# Designing a minibinder against a Methylobacteriaceae thioesterase

An arginine on a loop, offering both a positive charge and a long side chain to pack against, sits beside the β-strands that form most of this site. The target is a thioesterase from Methylobacteriaceae, and the binder is a 65-residue miniprotein.

Target sequence: MTNGFEADPRVLWSEDVLRYRDTDANGHVNNAVFAAFCESGRVQFFATHLTPLLTPDTFFVIARFVIDYRAELHYPGRVRTATWLARAGRTSLGFRHRILTGDTVAGEAESICVLLSKDTRRPVPLGAAGEAAARLVVEAA

Starting binder: GLTLVRRLYYAIPLDDDPDDVIYVRVEIYEDPEKNRLEIDFYYYDPDGEEIPPEPFIPAEVLALL

Predicted complex (target, then binder):
């Protein structure tokens, strides 16, 4: 399942601890919390790979998030979230995520982010960050 | 299919000027039959004009257009 994937340096792994406050009366983790795990992964991915290549007048915004829920998460426990790039466009990045509990994939998600200029409030080319991102894309086919 | 279940609004400050903001409208859709959630984000200038993203097309797809 994840032999080479687990070790792929282009895949960023983040960990989160499940909290009682995120659960319903039966101990099932609220589905909205999955999006928070993916956001944490994206933030760490930016900080690790891309932020040093961006100018201060730019910032990423999210345009779209899609998640397929595969299994419930139950308190107590921990999750690992894989985050990687599936594509790099001119002004945009397409992320993929997998949220795991143990060896079980609990969710699979996609995130689309766009780089904006603070000055123009419009999308701008990724530039050097786009060249770096292109080298980090994990080929799906 | 997908059903809109929630709409949210907030603002992103860009600097210390209170007029230098971007407004965000968030639409949350659910498809319980597919166990799927989709969230779309729309951005607007202070004058209410939508900030259009460039086409969300990967570089390799753009080369085909």
């Amino acid at each position: 399942m994840t032999n080479g994937f687990e070790a792929d340096p282009r895949v960023l792994w983040s960990e989160d601890v499940l909290r009682y406050r995120d659960t319903d009366a039966n101990g099932h983790v609220n589905n909205a919390v999955f999006a928070a795990f993916c956001e944490s992964g994206r933030v760490q991915f930016f900080a690790t790979h891309l932020t040093p290549l961006l100018t201060p007048d730019t910032f990423f915004v999210i345009a779209r998030f899609v998640i397929d829920y595969r299994a419930e998460l139950h308190y107590p426990g921990r999750v690992r979230t894989a985050t990687w790039l599936a594509r790099a466009g001119r002004t945009s990045l397409g992320f993929r995520h997998r949220i795991l509990t143990g060896d079980t994939v609990a969710g699979e998600a996609e995130s689309i982010c766009v780089l904006l200029s603070k000055d123009t409030r419009r999308p701008v080319p990724l530039g050097a960050a786009g060249e770096a991102a292109a080298r980090l894309v994990v080929e799906a086919a | 299919g997908l059903t809109l279940v929630r709409r949210l609004y907030y603002a992103i400050p860009l600097d210390d000027d209170p007029d230098d903001v971007i407004y965000v409208r968030v639409e949350i859709y659910e498809d319980p039959e597919k166990n799927r959630l989709e969230i779309d984000f729309y951005y607007y200038d202070p004058d209410g004009e939508e900030i259009p993203p460039e086409p969300f097309i990967p570089a390799e797809v753009l080369a085909l257009l």

That arginine is target R121. The binder's third strand pairs, backbone to backbone, with target A63, F65, I67 and Y69. All structures here, and all gains, losses and unchanged outcomes, are computed rather than measured.

Each mutant is made from the template, the best design so far, and its substitutions are kept only if predicted binding improves. Residues belong to the binder unless marked as the target's.

## 1. R36Q and D45Y

Third-strand R36 touches target V66 and forms a salt bridge with target D68, while loop residue D45 pairs with target R122. What do R36Q and D45Y do?

Computed binding goes down sharply. Both salt bridges become hydrogen bonds, and although Y45 lies against target R121, L14, P46 and I51 lose contacts with that loop. Weaker charge pairing and looser packing may both contribute.

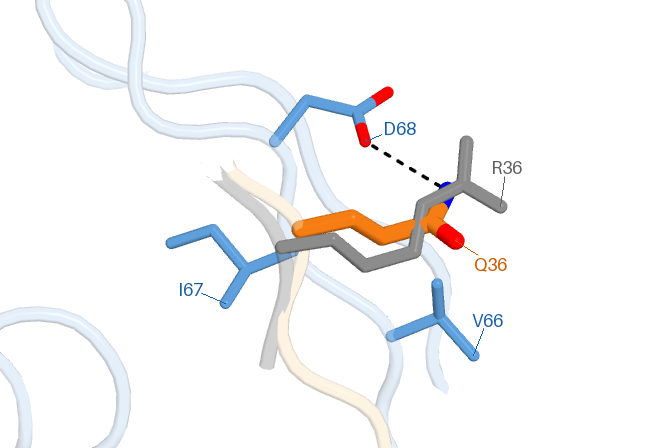
R36Q beside target V66, I67 and D68, with the old side chain gray, the new one orange and target residues blue. In every panel, a dashed line is a polar contact in that particular model; the discussion ignores those that don't recur across predictions.

## 2. Y43V and P53V

Third-strand Y43 rests on target V61 and I62, hydrogen-bonding to the latter's backbone, while loop residue P53 has no lasting contact. How do Y43V and P53V fare?

They are predicted to be very harmful, and the binder can no longer be placed reliably. Valine probably cannot match tyrosine's reach, though P53V may share the blame.

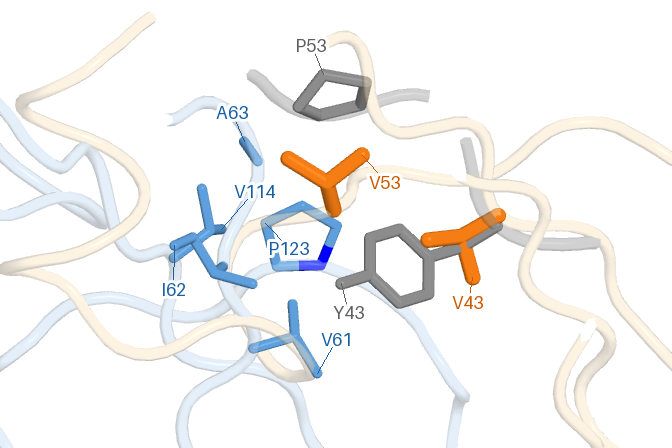
Y43V and P53V laid onto the earlier pose, with target V61, I62, A63, V114 and P123.

## 3. I22V and E54D

Second-strand I22 leans on target R121, and loop residue E54 touches target T91 and salt-bridges to target R90. What follows from I22V and E54D?

Predicted affinity is lower. V22 keeps its contact, but D54 only grazes the target, suggesting that the shorter acid cannot hold the salt bridge.

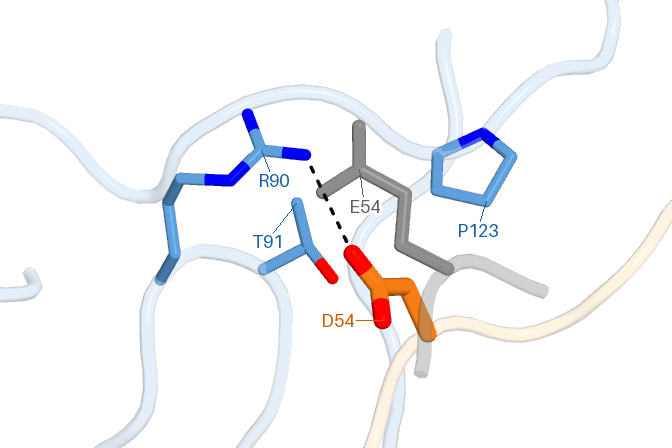
E54D with target R90, T91 and P123.

## 4. Y43F and L62F

Y43 hydrogen-bonds to the backbone of target I62, and helix residue L62 brushes target R90. What is the effect of Y43F with L62F?

The pair is predicted to impair binding. F43 still covers target V61 and I62 but lacks the hydroxyl for that bond, and F62 finds no stable partner. The missing bond is a plausible cause, though it is not tested alone.

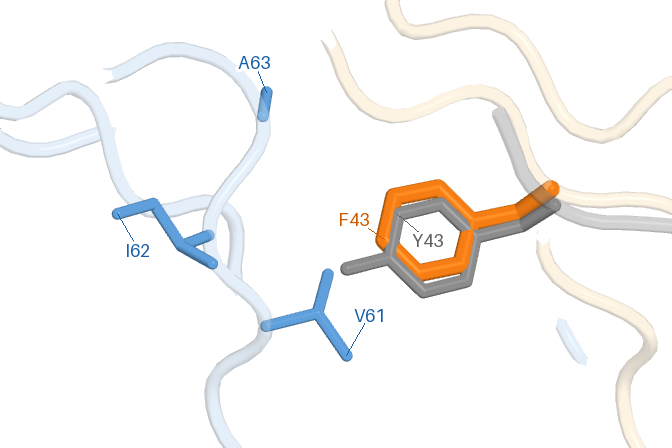
Y43F with target V61, I62 and A63.

## 5. L37Q and V61S

Third-strand L37 packs against target I67 and Y69, while the binder's own V61, in its helix, has no regular contact. What happens with L37Q and V61S?

Predicted affinity is higher, and this mutant becomes the template. Q37 keeps the backbone bond to target I67 and adds a hydrogen bond to target Y69, while S61 stays out of the interface. An amide may suit this partly polar neighbor better than leucine does.

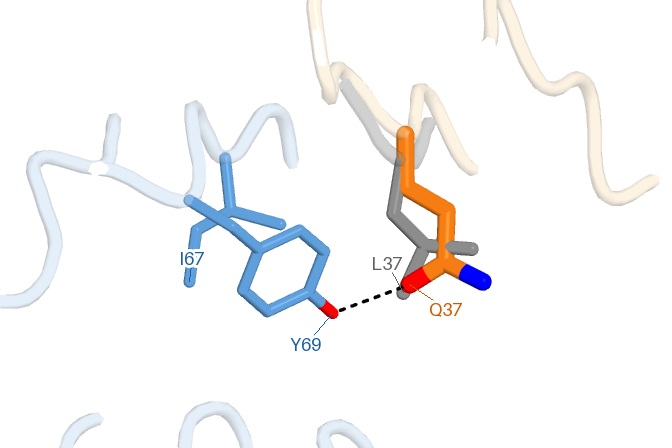
L37Q with target I67 and Y69.

## 6. L14D and N35E

Loop residue L14 sits against target F59 and R121, and third-strand N35 against target Y69. How does binding respond to L14D and N35E?

It is predicted to fall steeply. D14 loses its partners, and E35 retains only the backbone bond to target Y69. Carboxylates favor water, which probably makes them poor replacements at these packing positions.

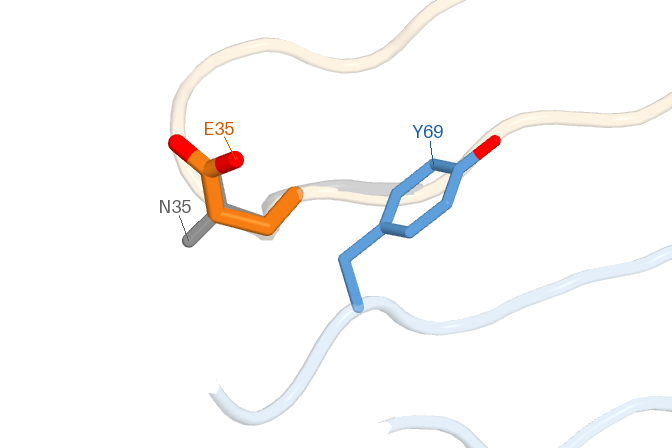
N35E with target Y69.

## 7. E38Q and D45F

Third-strand E38 touches target V66 and salt-bridges to target R64, as D45 does to target R122. What comes of E38Q and D45F?

They are predicted to be neutral, so the template stands. Q38 packs against target R64 and V66, F45 meets target R121, and the binder shifts, losing contacts from I51 and F56. New packing may offset the lost salt bridges.

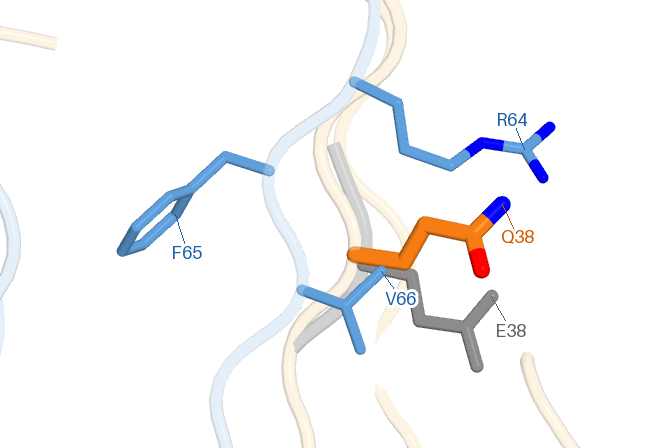
E38Q with target R64, F65 and V66.

## 8. E38P and E60F

E38 contacts target R64 and V66, whereas helix residue E60 has no consistent partner. What do E38P and E60F bring?

Computed binding goes down. P38 hardly reaches the target, and F60 gains a contact with target R87 while F56 loses one. Proline lacks a backbone NH and may distort the pairing strand.

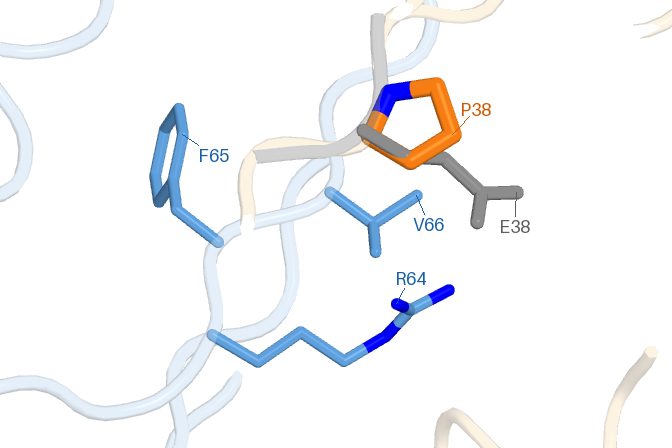
E38P with target R64, F65 and V66.

## 9. R36E and F56L

R36 pairs with target D68, and loop residue F56 lies on target R87 and I112. How does a mutant with R36E and F56L compare?

Its predicted affinity is far lower. E36 puts a negative charge near target D68, while L56 touches target R87, S92 and L93 but leaves target I112. Repulsion is a likely contributor, consistent with the lost arginine in mutant 1.

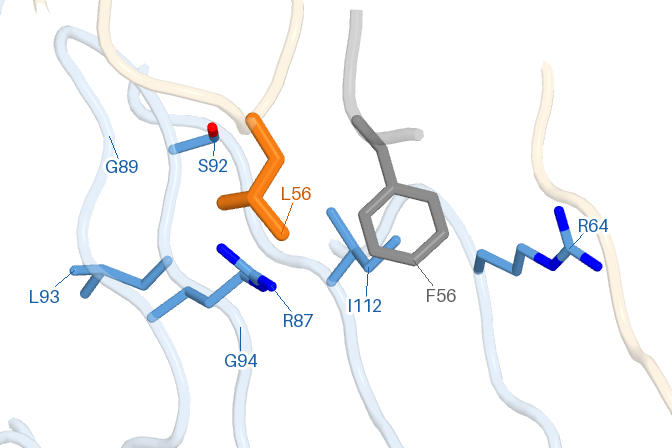
F56L with target R64, R87, G89, S92, L93, G94 and I112.

## 10. E38L and E54S

E38 forms its salt bridge with target R64, while E54 in this template only skims target T91, S92 and V114. What results from E38L and E54S?

They are predicted to be harmless but offer no gain. L38 packs against target R64 and V66, S54 has no stable contact, F56 loses packing and L64 reaches target E110. Position 38 apparently can trade charge for packing.

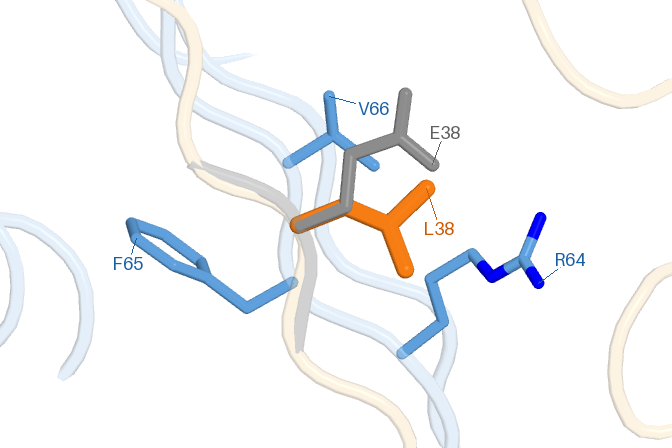
E38L with target R64, F65 and V66.

## 11. Q37E and E54D

Q37 hydrogen-bonds to target I67 and Y69, and E54 makes only glancing contacts. Where do Q37E and E54D lead?

The combination is predicted to be deleterious. E37 keeps both bonds and D54 gains one to target T91, although F56 leaves target I112. These contacts do not clearly explain the decline.

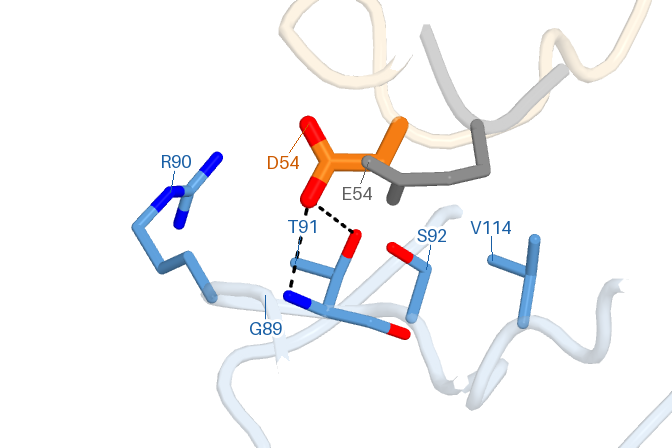
E54D with target G89, R90, T91, S92 and V114.

## 12. I22T and L65V

I22 rests on target R121, and terminal L65 has no lasting contact. What changes with I22T and L65V?

Computed binding drops a long way. T22 hydrogen-bonds to target R121 instead of packing, V65 remains unengaged, and D45 loses its salt bridge. Target R121 may prefer a nonpolar neighbor here.

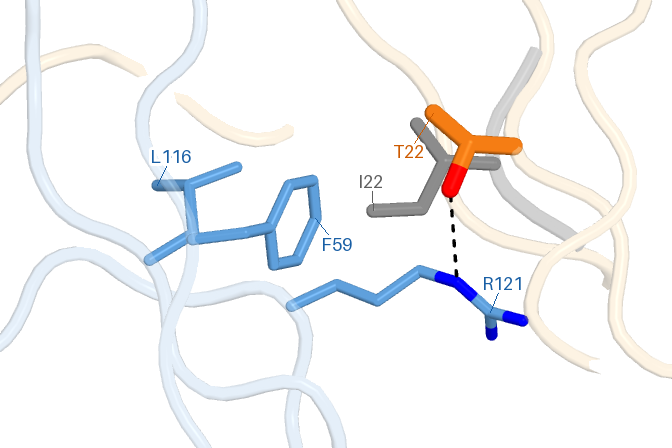
I22T with target F59, L116 and R121.

## 13. P53L and L64F

Neither P53 nor L64, both in loops, touches the target consistently. What do P53L and L64F do?

They are predicted to improve binding, and both enter the template. L53 settles against target V61, A63 and V114, while F64 has no steady partner. P55 now meets target I112, and F56 gains a backbone hydrogen bond with target S92. Covering the hydrophobic patch with leucine seems the likeliest explanation, though neither substitution is tested alone.

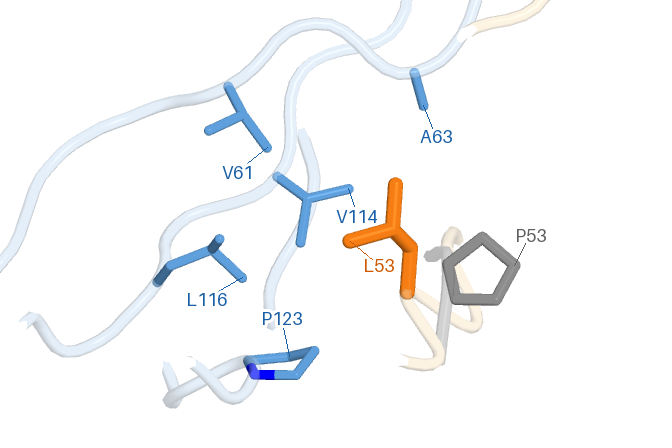
P53L with target V61, A63, V114, L116 and P123.

## 14. L14A and D45E

L14 contacts target F59 and R121, while D45 now only brushes target R121 and R122. How do L14A and D45E perform?

Predicted affinity is lower. E45 forms a salt bridge with target R121, but A14 scarcely reaches that residue, and P46, I51 and F56 each lose an interaction. As in mutant 6, losing leucine's packing may be costly.

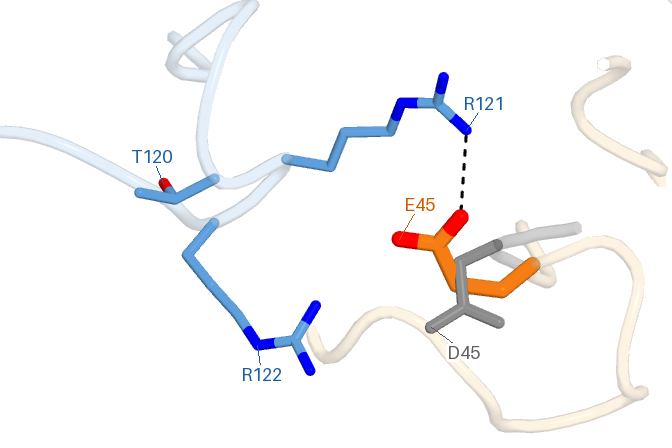
D45E with target T120, R121 and R122.

## 15. I22R and F41K

I22 touches target F59 and R121, and third-strand F41 covers target I62, A63 and R64. What follows from I22R and F41K?

They are predicted to impair binding severely. R22 keeps only target F59, and K41 only its backbone bond to target A63. Both replace nonpolar packing with positive charge near target arginines, a probable mismatch.

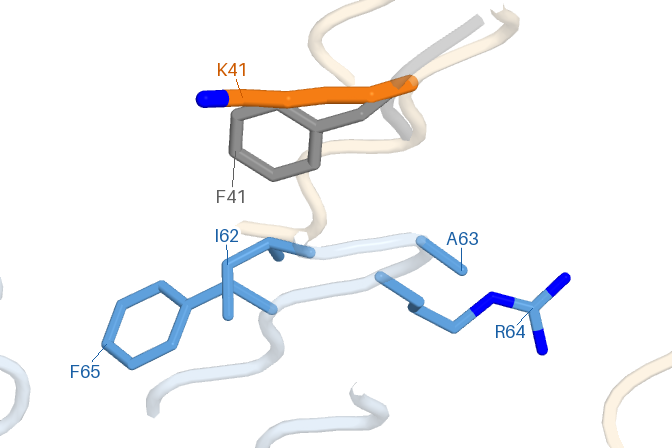
F41K with target I62, A63, R64 and F65.

## 16. N35F and I51D

N35 contacts target Y69, and loop residue I51 lies against target R121 and R122. What is the outcome of N35F and I51D?

Computed binding goes down greatly. F35 preserves its contacts, but D51 disengages, the binder shifts, and I22, P46 and L53 lose packing. Position 51 may need nonpolar bulk, despite the positive charges nearby.

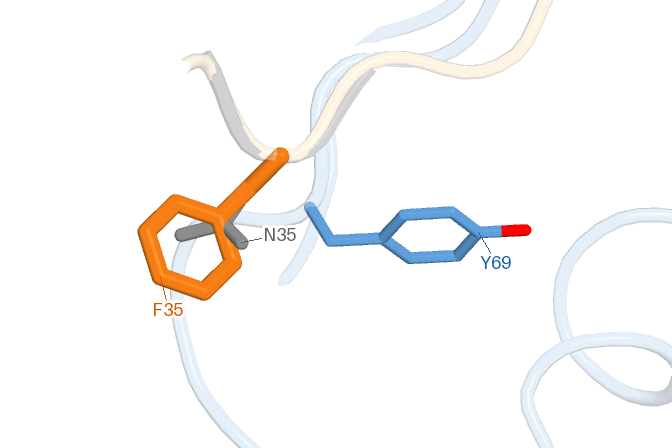
N35F with target Y69.

## The final design

The best design is mutant 13, carrying L37Q, V61S, P53L and L64F. Its predicted binding is far better than the starting binder's, and its interface is modelled with confidence.

Final binder: GLTLVRRLYYAIPLDDDPDDVIYVRVEIYEDPEKNRQEIDFYYYDPDGEEIPLEPFIPAESLAFL

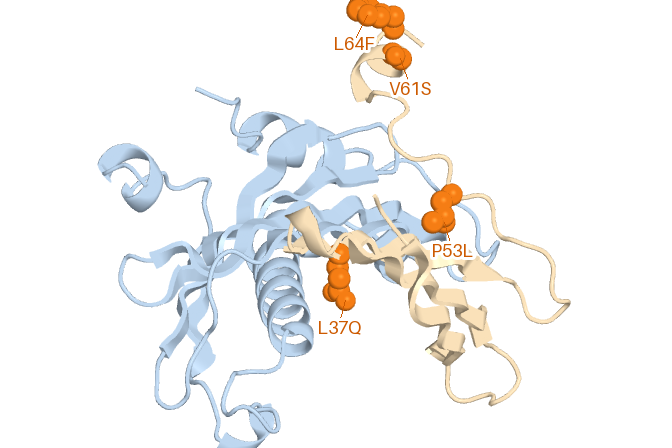
The final complex, with the target pale blue, the binder pale orange and side chains that differ from the start as orange spheres.

## What this target wants

The predictions favor a binder strand, residues 35 to 43, paired with the target's strand. Its preferred side chains, inferred from paired substitutions, are a positive R36 facing target D68, a neutral amide at 37, an aromatic F41 and a hydroxyl-bearing Y43. I39 and D40 also make contacts but are untested, and position 38 accepts glutamate, glutamine or leucine.

Around that strand, the models favor nonpolar packing: L14, I22 and I51 around target R121, L53 on target V61, A63 and V114, and F56 near target I112. They argue against proline at 38, an acid facing target D68, lysine at 41, and smaller, polar or charged replacements at 14, 22 and 51.